The target was a protein of the low molecular weight phosphatase family, with this sequence: MKKKINVLFVCIANSCRSQMAEALFNELASNYAVDATAASAGTVPADDVNPSALKVLKELNIDHHSDPKILSDEMMSEADVIISMGCMASDFCPVTFIPKTQDWRINDPVSHPIEKFREVRDVIKEKVDILLQELSKSEK

Its binding site consisted mostly of loops, which presented exposed hydrophobic side chains among acidic ones. The binder was a nanobody, and it started from this sequence: EVQLVESGGGLVQPGRSLTLSCAASGFTISTLIMGWYRQAPGKQRELVAAIFRQSTYEADSVKGRFTISRDNAKNSIYLQMNSLRPEDTALYYCAAIDRRENKRYWGQGTQVTVSS

Structure prediction before any mutation:
Amino acid sequence: MKKKINVLFVCIANSCRSQMAEALFNELASNYAVDATAASAGTVPADDVNPSALKVLKELNIDHHSDPKILSDEMMSEADVIISMGCMASDFCPVTFIPKTQDWRINDPVSHPIEKFREVRDVIKEKVDILLQELSKSEK
Amino acid sequence: EVQLVESGGGLVQPGRSLTLSCAASGFTISTLIMGWYRQAPGKQRELVAAIFRQSTYEADSVKGRFTISRDNAKNSIYLQMNSLRPEDTALYYCAAIDRRENKRYWGQGTQVTVSS
Repeated sequence: MKKKINVLFVCIANSCRSQMAEALFNELASNYAVDATAASAGTVPADDVNPSALKVLKELNIDHHSDPKILSDEMMSEADVIISMGCMASDFCPVTFIPKTQDWRINDPVSHPIEKFREVRDVIKEKVDILLQELSKSEK
Repeated sequence: EVQLVESGGGLVQPGRSLTLSCAASGFTISTLIMGWYRQAPGKQRELVAAIFRQSTYEADSVKGRFTISRDNAKNSIYLQMNSLRPEDTALYYCAAIDRRENKRYWGQGTQVTVSS
């Protein structure tokens, strides 16, 4: 069993929610019996990751080093699991009809105080743990 | 050759309105994601608004004040900016995203300055 499971997190800007999800997934994956990695992308990417997103990840000792990137057809094709942060109801999100897609509908913390970023981070962490548990069952 | 040309920037007083325009050439905008970004002095460039097909997005910091629109016949997009504030002062960029080519194209920007 050498196939690595590729998880793709998607939002509009790829500056906050999907970046936090990517970081948390890759950090937590070693706690599970699964060979999985995550990437993230945006349909209308920002230039940079939101500083508050980086700050709340660093509070968990996660030094995240990824940049926002355009969601490409290749990324969608290569992913085994696609997770939307909440964009599936719009034309911006081409993943709506892809069977391997889930919609987590995570609240956008941008333009809110940092306490909202912590809340969103913790919700994402919980969902990532559940996803990793599900993926580790498939390996068995 | 893909080209995006912004216009309509200027100096305005707080509370006033401006309309930015972006004319595209070398491609048809109706099949692309189009957007407006802005960069204030010393800040990261941030997404302000985007339009694709029948869907629009406006960042929370401008929602209710800014509206993006598209005119396919003129191959142009617009940003209507109402109730302008000093913190809206920035260089505003038009952008086009071609997801199939994995490319983002930029205009040169138009300056908006909101000051008493």

Numbering runs sequentially along each chain, not by an antibody scheme. Every structure and outcome we will discuss was predicted by a model, and none was measured.

At the start, the nanobody's CDR2 lay against the target's Asp91 and Phe92, its framework met the target loop from Val44 to Asp48, and CDR3 reached both that loop and the target's Ile70 and Leu71. Each mutant was made from, and compared with, the best design so far, which we will call the reference.

## R99E

Let's begin in CDR3, where R99E reversed the charge of an arginine resting against the target's Leu71 and Pro94. Following this mutation, predicted binding was sharply reduced. The mutant could not be placed reliably on the target. A plausible reason is that glutamate was both too short to replace arginine and unwelcome near the target's acidic Asp73.

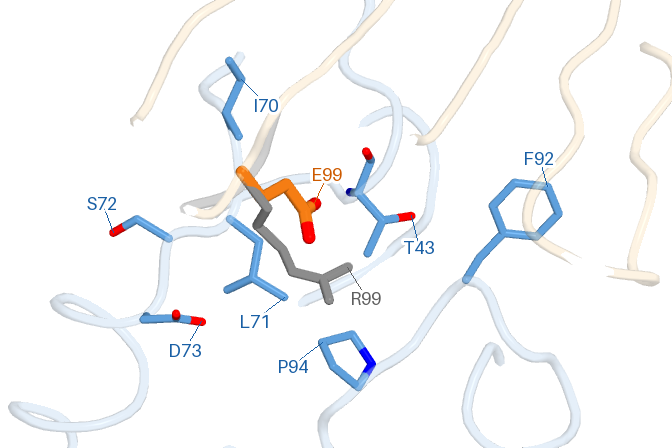
R99E is laid onto the earlier design's pose, with the old side chain gray, the new one orange, and target residues including Leu71, Asp73 and Pro94 blue. Each close-up shows one of several predicted models, with close polar atoms joined by dashes; the text follows the consensus of the predictions, so the two can differ.

## I33S

In CDR1, I33S put a small polar residue where isoleucine had touched the target's Val44 and Phe92. The prediction was roughly equal affinity, and the reference was kept. Serine only grazed target Thr43 and Val44. Elsewhere, the binder's Tyr37, Ile97 and Arg99 gained packing while its Ser55 lost a hydrogen bond, so gains may have offset losses.

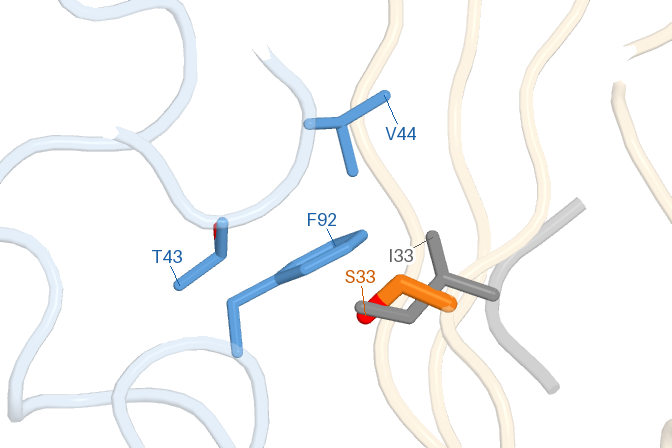
I33S is shown with target Thr43, Val44 and Phe92.

## Q54E+S55Y+R104W

The binder's Gln54 and Ser55 had hydrogen-bonded to target Asp91, while its Arg104 had bonded to the backbone of target Pro45 and formed a salt bridge with target Asp47. With all three replaced, the mutant looked like a far worse binder than the reference in the model. No dependable pose emerged. Adding an acid near Asp91, crowding the serine's position or losing the salt bridge could each have been responsible.

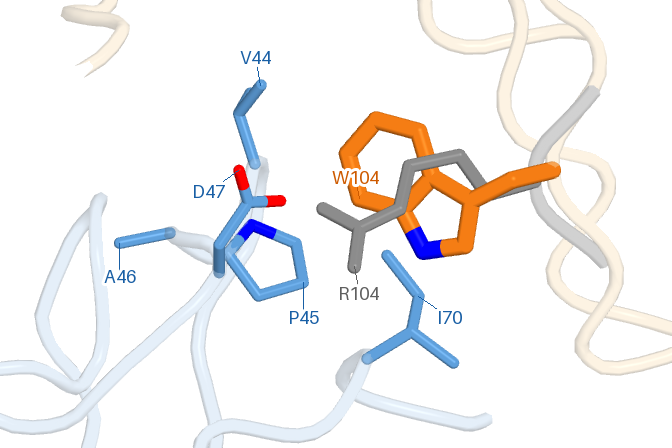
R104W is shown with target Pro45, Ala46 and Asp47.

## A50Y+F52L+K103Y

Here the binder's Ala50 had sat against target Val44 and Phe92, its Phe52 against target Asp91 and Phe92, and its Lys103 just within reach of target Ile70. Following the three mutations, computed binding was greatly reduced. The complex was too uncertain to interpret. Tyrosine may have overfilled the alanine's space, although this mutant did not isolate it.

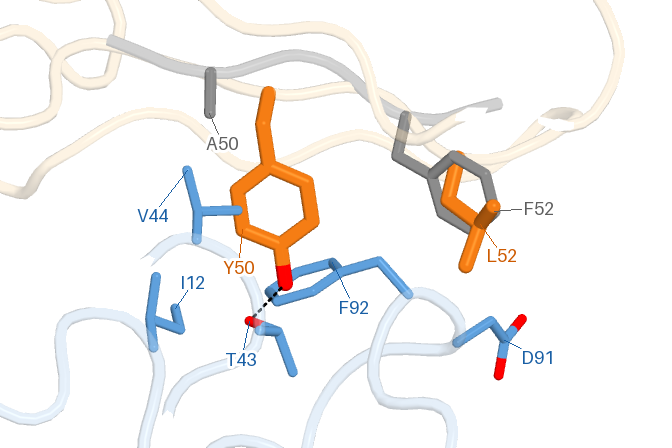
A50Y and F52L are shown with target Val44, Asp91 and Phe92.

## I97L

I97L moved a side-chain branch in a CDR3 residue that had contacted the target's Val44 and Ile70. The result was a large loss of predicted affinity. The model found no convincing arrangement for the pair. Because leucine matches isoleucine in size and is similarly hydrophobic, shape was probably what mattered.

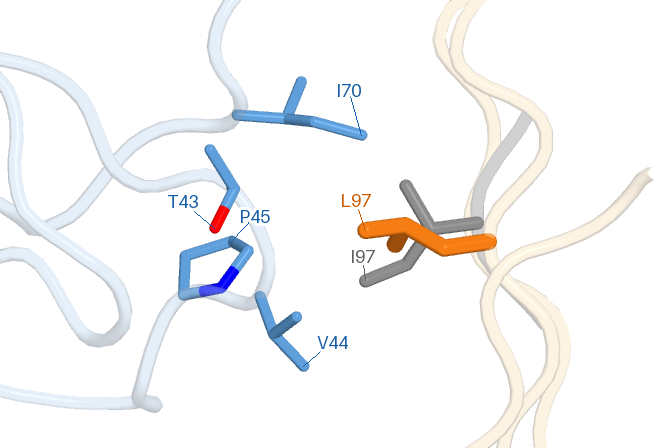
I97L is shown with target Val44, Pro45 and Ile70.

## N102Q

N102Q lengthened a CDR3 amide that had only brushed the target's Ile70 and Ser72. In the prediction, this mutant looked like a better binder than the reference. Gln102 packed against both residues and hydrogen-bonded to the Ile70 backbone, suggesting that the extra methylene supplied the reach asparagine lacked. N102Q was carried forward in the new reference.

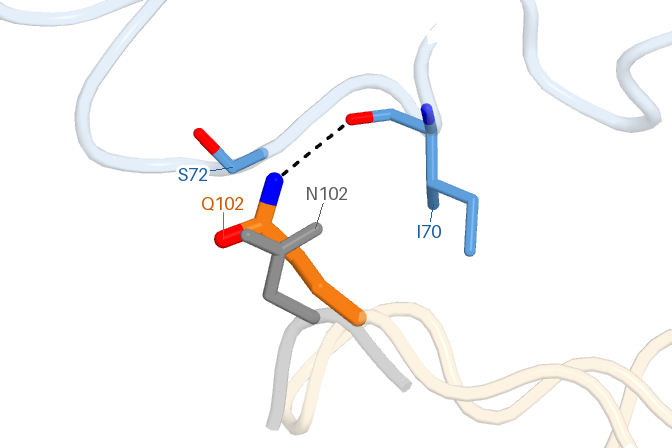
N102Q is shown with target Ile70 and Ser72.

## Y57W+I97L+K103Q

The binder's Tyr57 had leaned on target Ile12 and Phe92, its Ile97 had met target Val44 and Ile70, and its Lys103 had skimmed that same Ile70. Following their replacement, modelled binding was much weaker. No trustworthy contacts could be read. I97L had been damaging alone and might have explained the whole loss, so we learned little about its companions.

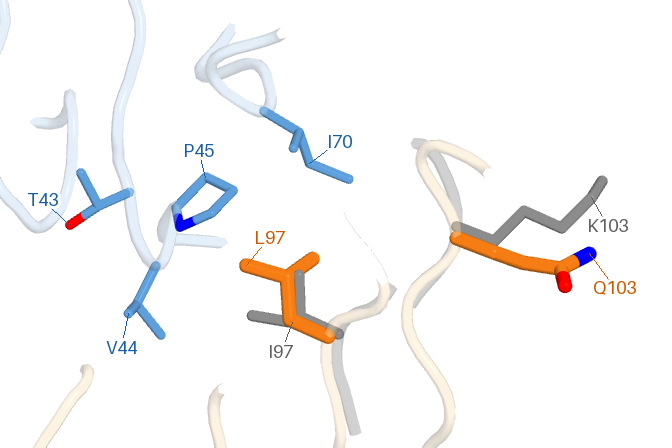
I97L and K103Q are shown with target Val44, Pro45 and Ile70.

## I29V

I29V trimmed a methyl group from a CDR1 residue with no persistent target contact. This mutant gave a gain in predicted affinity and became the reference, now carrying I29V+N102Q. Valine made no lasting contact either, so the interface did not explain the gain. An effect on how CDR1 settled against the nanobody's core is one possibility.

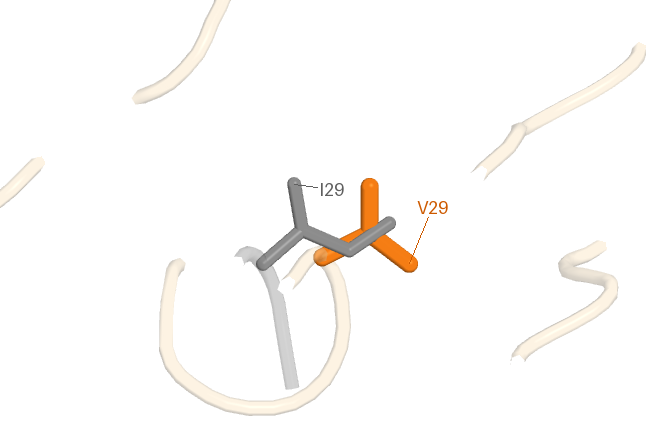
I29V is shown with no target residue close enough to draw.

## R100K

R100K exchanged one positive residue for another at a CDR3 position that had not consistently touched the target. The modelled mutant looked like neither a better nor a worse binder, and the reference stood. Lysine also stayed unengaged, which probably explained the tolerance. The binder's Gln102 gained a hydrogen bond to the backbone of target Leu71, without evident benefit.

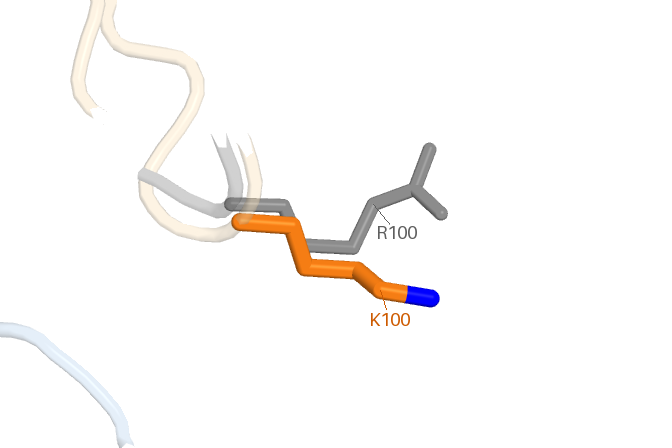
R100K is shown with no target residue near enough to include.

## I97V

I97V shortened the binder's isoleucine that lay against target Val44 and Ile70, while keeping its beta branch. Following this mutation, predicted binding fell steeply. Valine still touched both partners, but nearby packing shifted. The binder's Ile33 lost target Val44, its Tyr37 traded packing on target Pro45 for Val44, and its Gln44 lost target Asp48. Together with I97L, this suggested that the position needed both isoleucine's length and its branching.

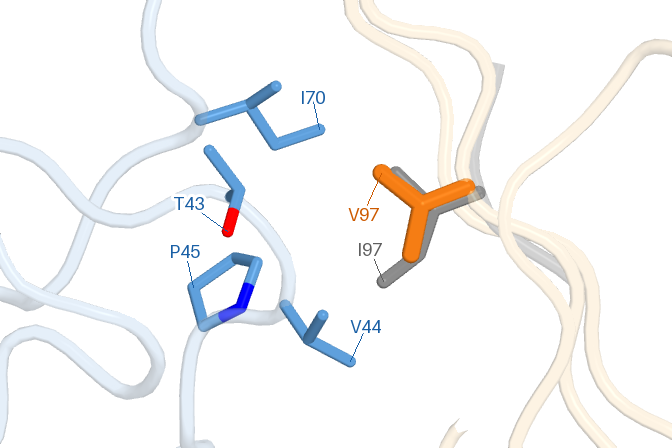
I97V is shown with target Thr43, Val44, Pro45 and Ile70.

## R99M

R99M placed a long, neutral side chain where the reference's arginine contacted target Ile70, Leu71 and Pro94. The computed affinity showed a large loss. The binder's position on the target became uncertain. Since methionine introduced no negative charge, repulsion alone could not account for the results here, and arginine's charged, hydrogen-bonding tip probably mattered in itself.

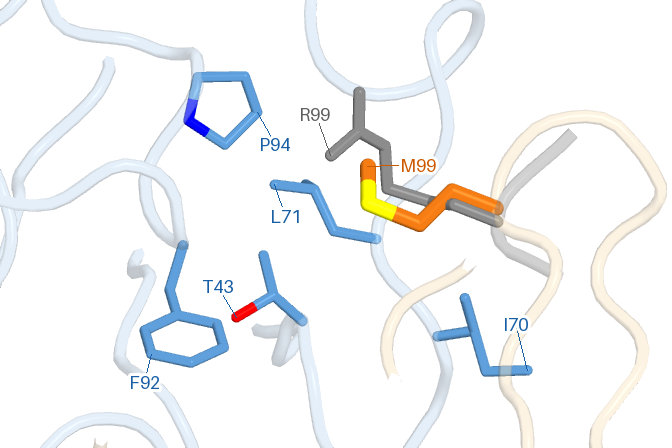
R99M is shown with target Ile70, Leu71 and Pro94.

## F52W+Q54N+K103R

Each of these mutations stayed within a chemical family. The binder's Phe52 had packed against target Asp91 and Phe92, its Gln54 had made a backbone hydrogen bond to that aspartate, and its Lys103 had scarcely met target Ile70. The mutant looked like a much poorer binder in the prediction.

Trp52 kept its partners and Arg103 remained peripheral, but Asn54 hardly reached target Asp91. The binder's Ser55 also lost a backbone hydrogen bond with that residue, and its Ile33 lost target Val44. CDR2 may have been displaced, though no single mutation could be blamed.

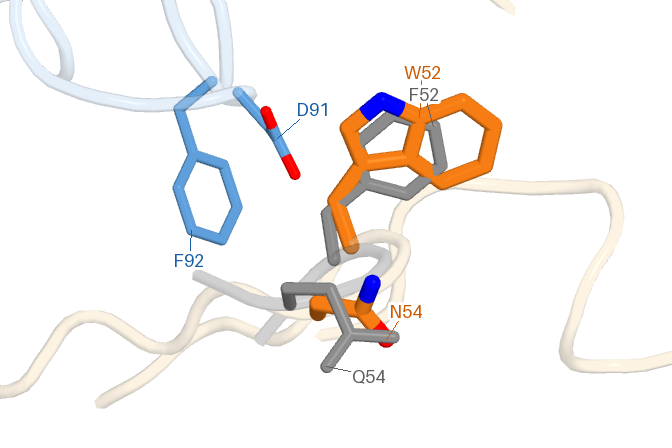
F52W and Q54N are shown with target Asp91 and Phe92.

## A50G+F52V+Q54L

Staying in CDR2, Ala50 and Phe52 had together covered the target's Val44, Asp91 and Phe92, and the backbone of the binder's Gln54 had bonded to that aspartate. Following these three mutations, expected binding was severely reduced. The model could not settle on a complex. Smaller side chains may have left target Phe92 poorly covered, and glycine may have loosened the strand, but their effects could not be separated from Q54L.

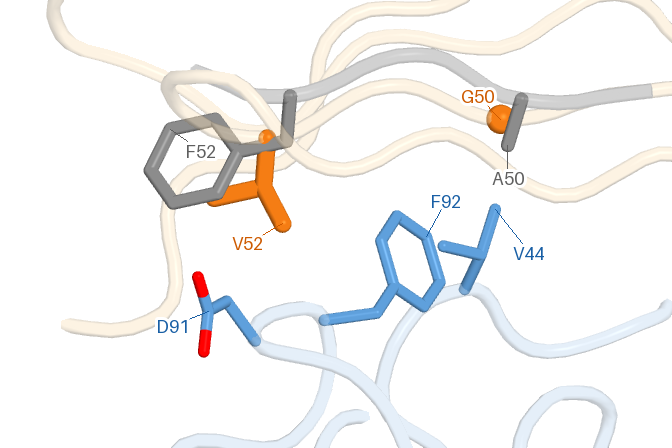
F52V and A50G are shown with target Val44, Asp91 and Phe92.

## Q102W

Q102W introduced a bulky ring where the binder's glutamine had bonded to the backbone of target Ile70 and touched target Ser72. Predicted affinity dropped a long way. There was no reliable structure to inspect. The position seemed to reward a slender amide of suitable length, whose hydrogen bonding a rigid indole was unlikely to reproduce.

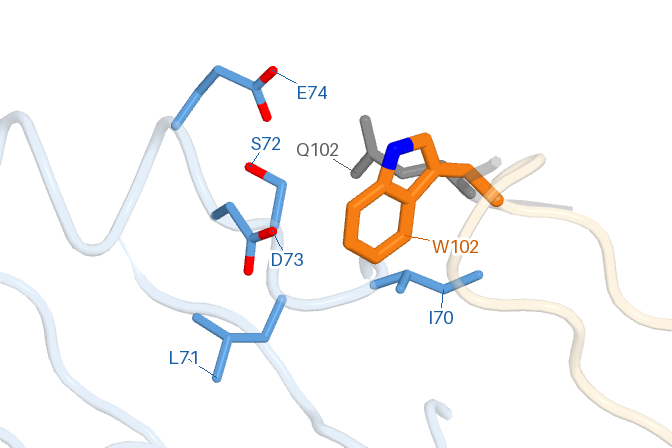
Q102W is shown with target Ile70, Leu71, Ser72 and Asp73.

## A50L

A50L enlarged the CDR2 alanine that faced the target's Val44 and Phe92. By the model's estimate, this mutant looked like a far weaker binder than the reference. Its placement was unresolved. Leucine suited those neighbors chemically, so lack of room was the likelier problem, consistent with the earlier mutant containing A50Y.

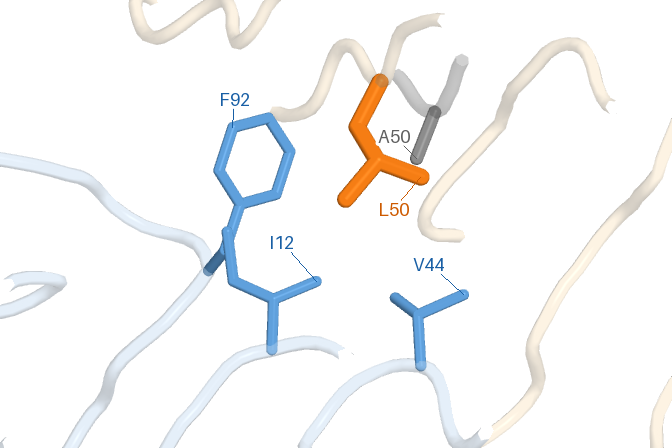
A50L is shown with target Ile12, Val44 and Phe92.

## R53E+Q54I+R99L

The binder's Arg53 and Gln54 had both engaged target Asp91, and its Arg99 had lain along target Ile70, Leu71 and Pro94. Following the three mutations, predicted binding was heavily reduced. No credible pose remained. Removing two positive charges and adding a negative one probably suited this acidic site poorly, although losing Arg99 alone might have been enough.

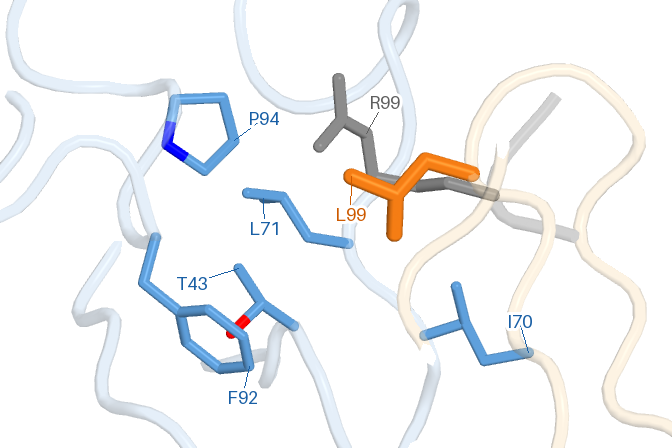
R99L is shown with target Ile70, Leu71 and Pro94.

## I33Y+T56I+E101K

This mutant changed all three CDRs. The binder's Ile33 had contacted target Val44 and Phe92, its Thr56 had only grazed that phenylalanine, and its Glu101 had no regular partner. The outcome was a gain in predicted affinity, and all three mutations entered the reference.

Tyr33 kept the old contacts, added target Thr43 and hydrogen-bonded to the backbone of target Asp91. Ile56 remained marginal and Lys101 unengaged. Elsewhere, the binder's Tyr37 picked up target Val44, while its Asp60 gained a hydrogen bond to target His112 and no longer sat close to the like-charged target Asp108. Tyrosine's reach across two target loops offered an attractive explanation, but E101K could also have improved the overall charge match, and no mutation was tested alone.

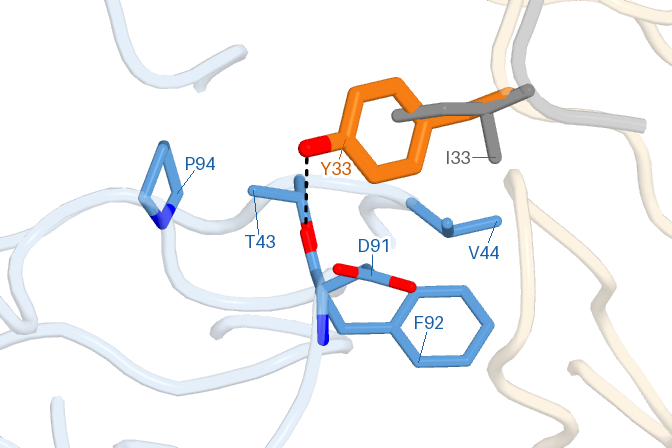
I33Y is shown with target Thr43, Val44, Asp91 and Phe92.

## I51L+S55N+Y57F

In CDR2, Ile51 had lightly touched target Phe92, Ser55 had hydrogen-bonded to both the backbone and side chain of target Asp91, and Tyr57 had rested on target Ile12 and Phe92. With all three changed, the modelled mutant looked like a worse binder, and the reference was retained.

Leu51 and Phe57 preserved their predecessors' contacts, but Asn55 hydrogen-bonded only to the aspartate's backbone. The binder's Phe52, Arg53 and Gln54 all lost their hold on that residue. The larger asparagine may have nudged the loop away, though the other mutations could have contributed.

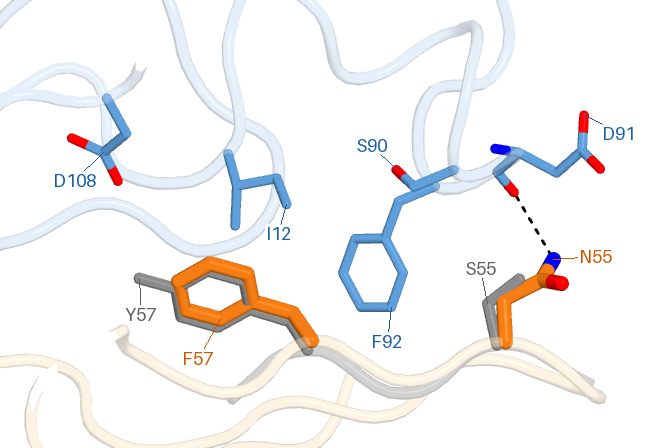
S55N and Y57F are shown with target Ile12, Asp91 and Phe92.

## What the predictions favored

The best design overall carried I29V+I33Y+T56I+E101K+N102Q and was predicted to bind far better than the start, with a confidently modelled interface. Its sequence was: EVQLVESGGGLVQPGRSLTLSCAASGFTVSTLYMGWYRQAPGKQRELVAAIFRQSIYEADSVKGRFTISRDNAKNSIYLQMNSLRPEDTALYYCAAIDRRKQKRYWGQGTQVTVSS

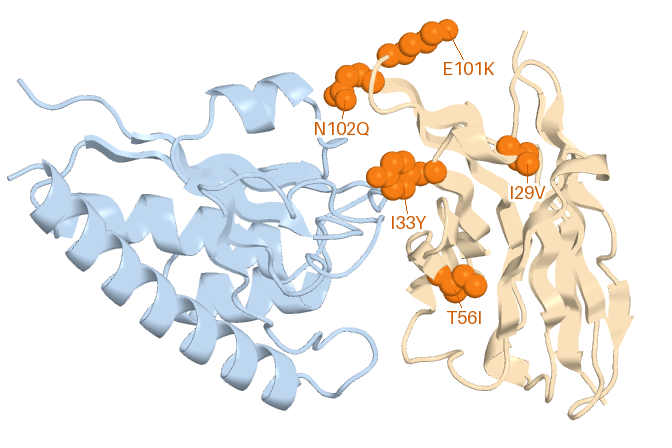
The whole final complex is shown with the target pale blue, the binder pale orange, and side chains that differ from the start as orange spheres.

So what did this target want? At the hydrophobic center, around target Val44, Ile70 and Phe92, the predictions favored a precise fit from the binder: a small alanine at 50 and specifically isoleucine at 97. The aromatic Phe52 and Tyr57 completed that packing, although neither was varied alone. Binder position 33 was more forgiving, tolerating serine and accommodating a hydrogen-bonding tyrosine in the best combination.

Around that center, the favored design matched the target's acids and exposed backbone. Its CDR2 held target Asp91 closely, with a small hydroxyl side chain at 55. Its Arg45 and Arg104 paired with target Asp47, and its Arg99 ended up bonded to the backbone of target Leu71 and salt-bridged to target Asp73. Its Tyr37 and Gln102 reached the target backbone at Pro45 and Ile70, respectively. Away from the interface, valine was preferred at binder position 29, for reasons the contacts did not reveal.

For a new binder, the predictions favored keeping arginine at 99 and glutamine at 102, and avoiding bulk at 50, a reshaped side chain at 97, or changes that loosened CDR2 from the target's Asp91.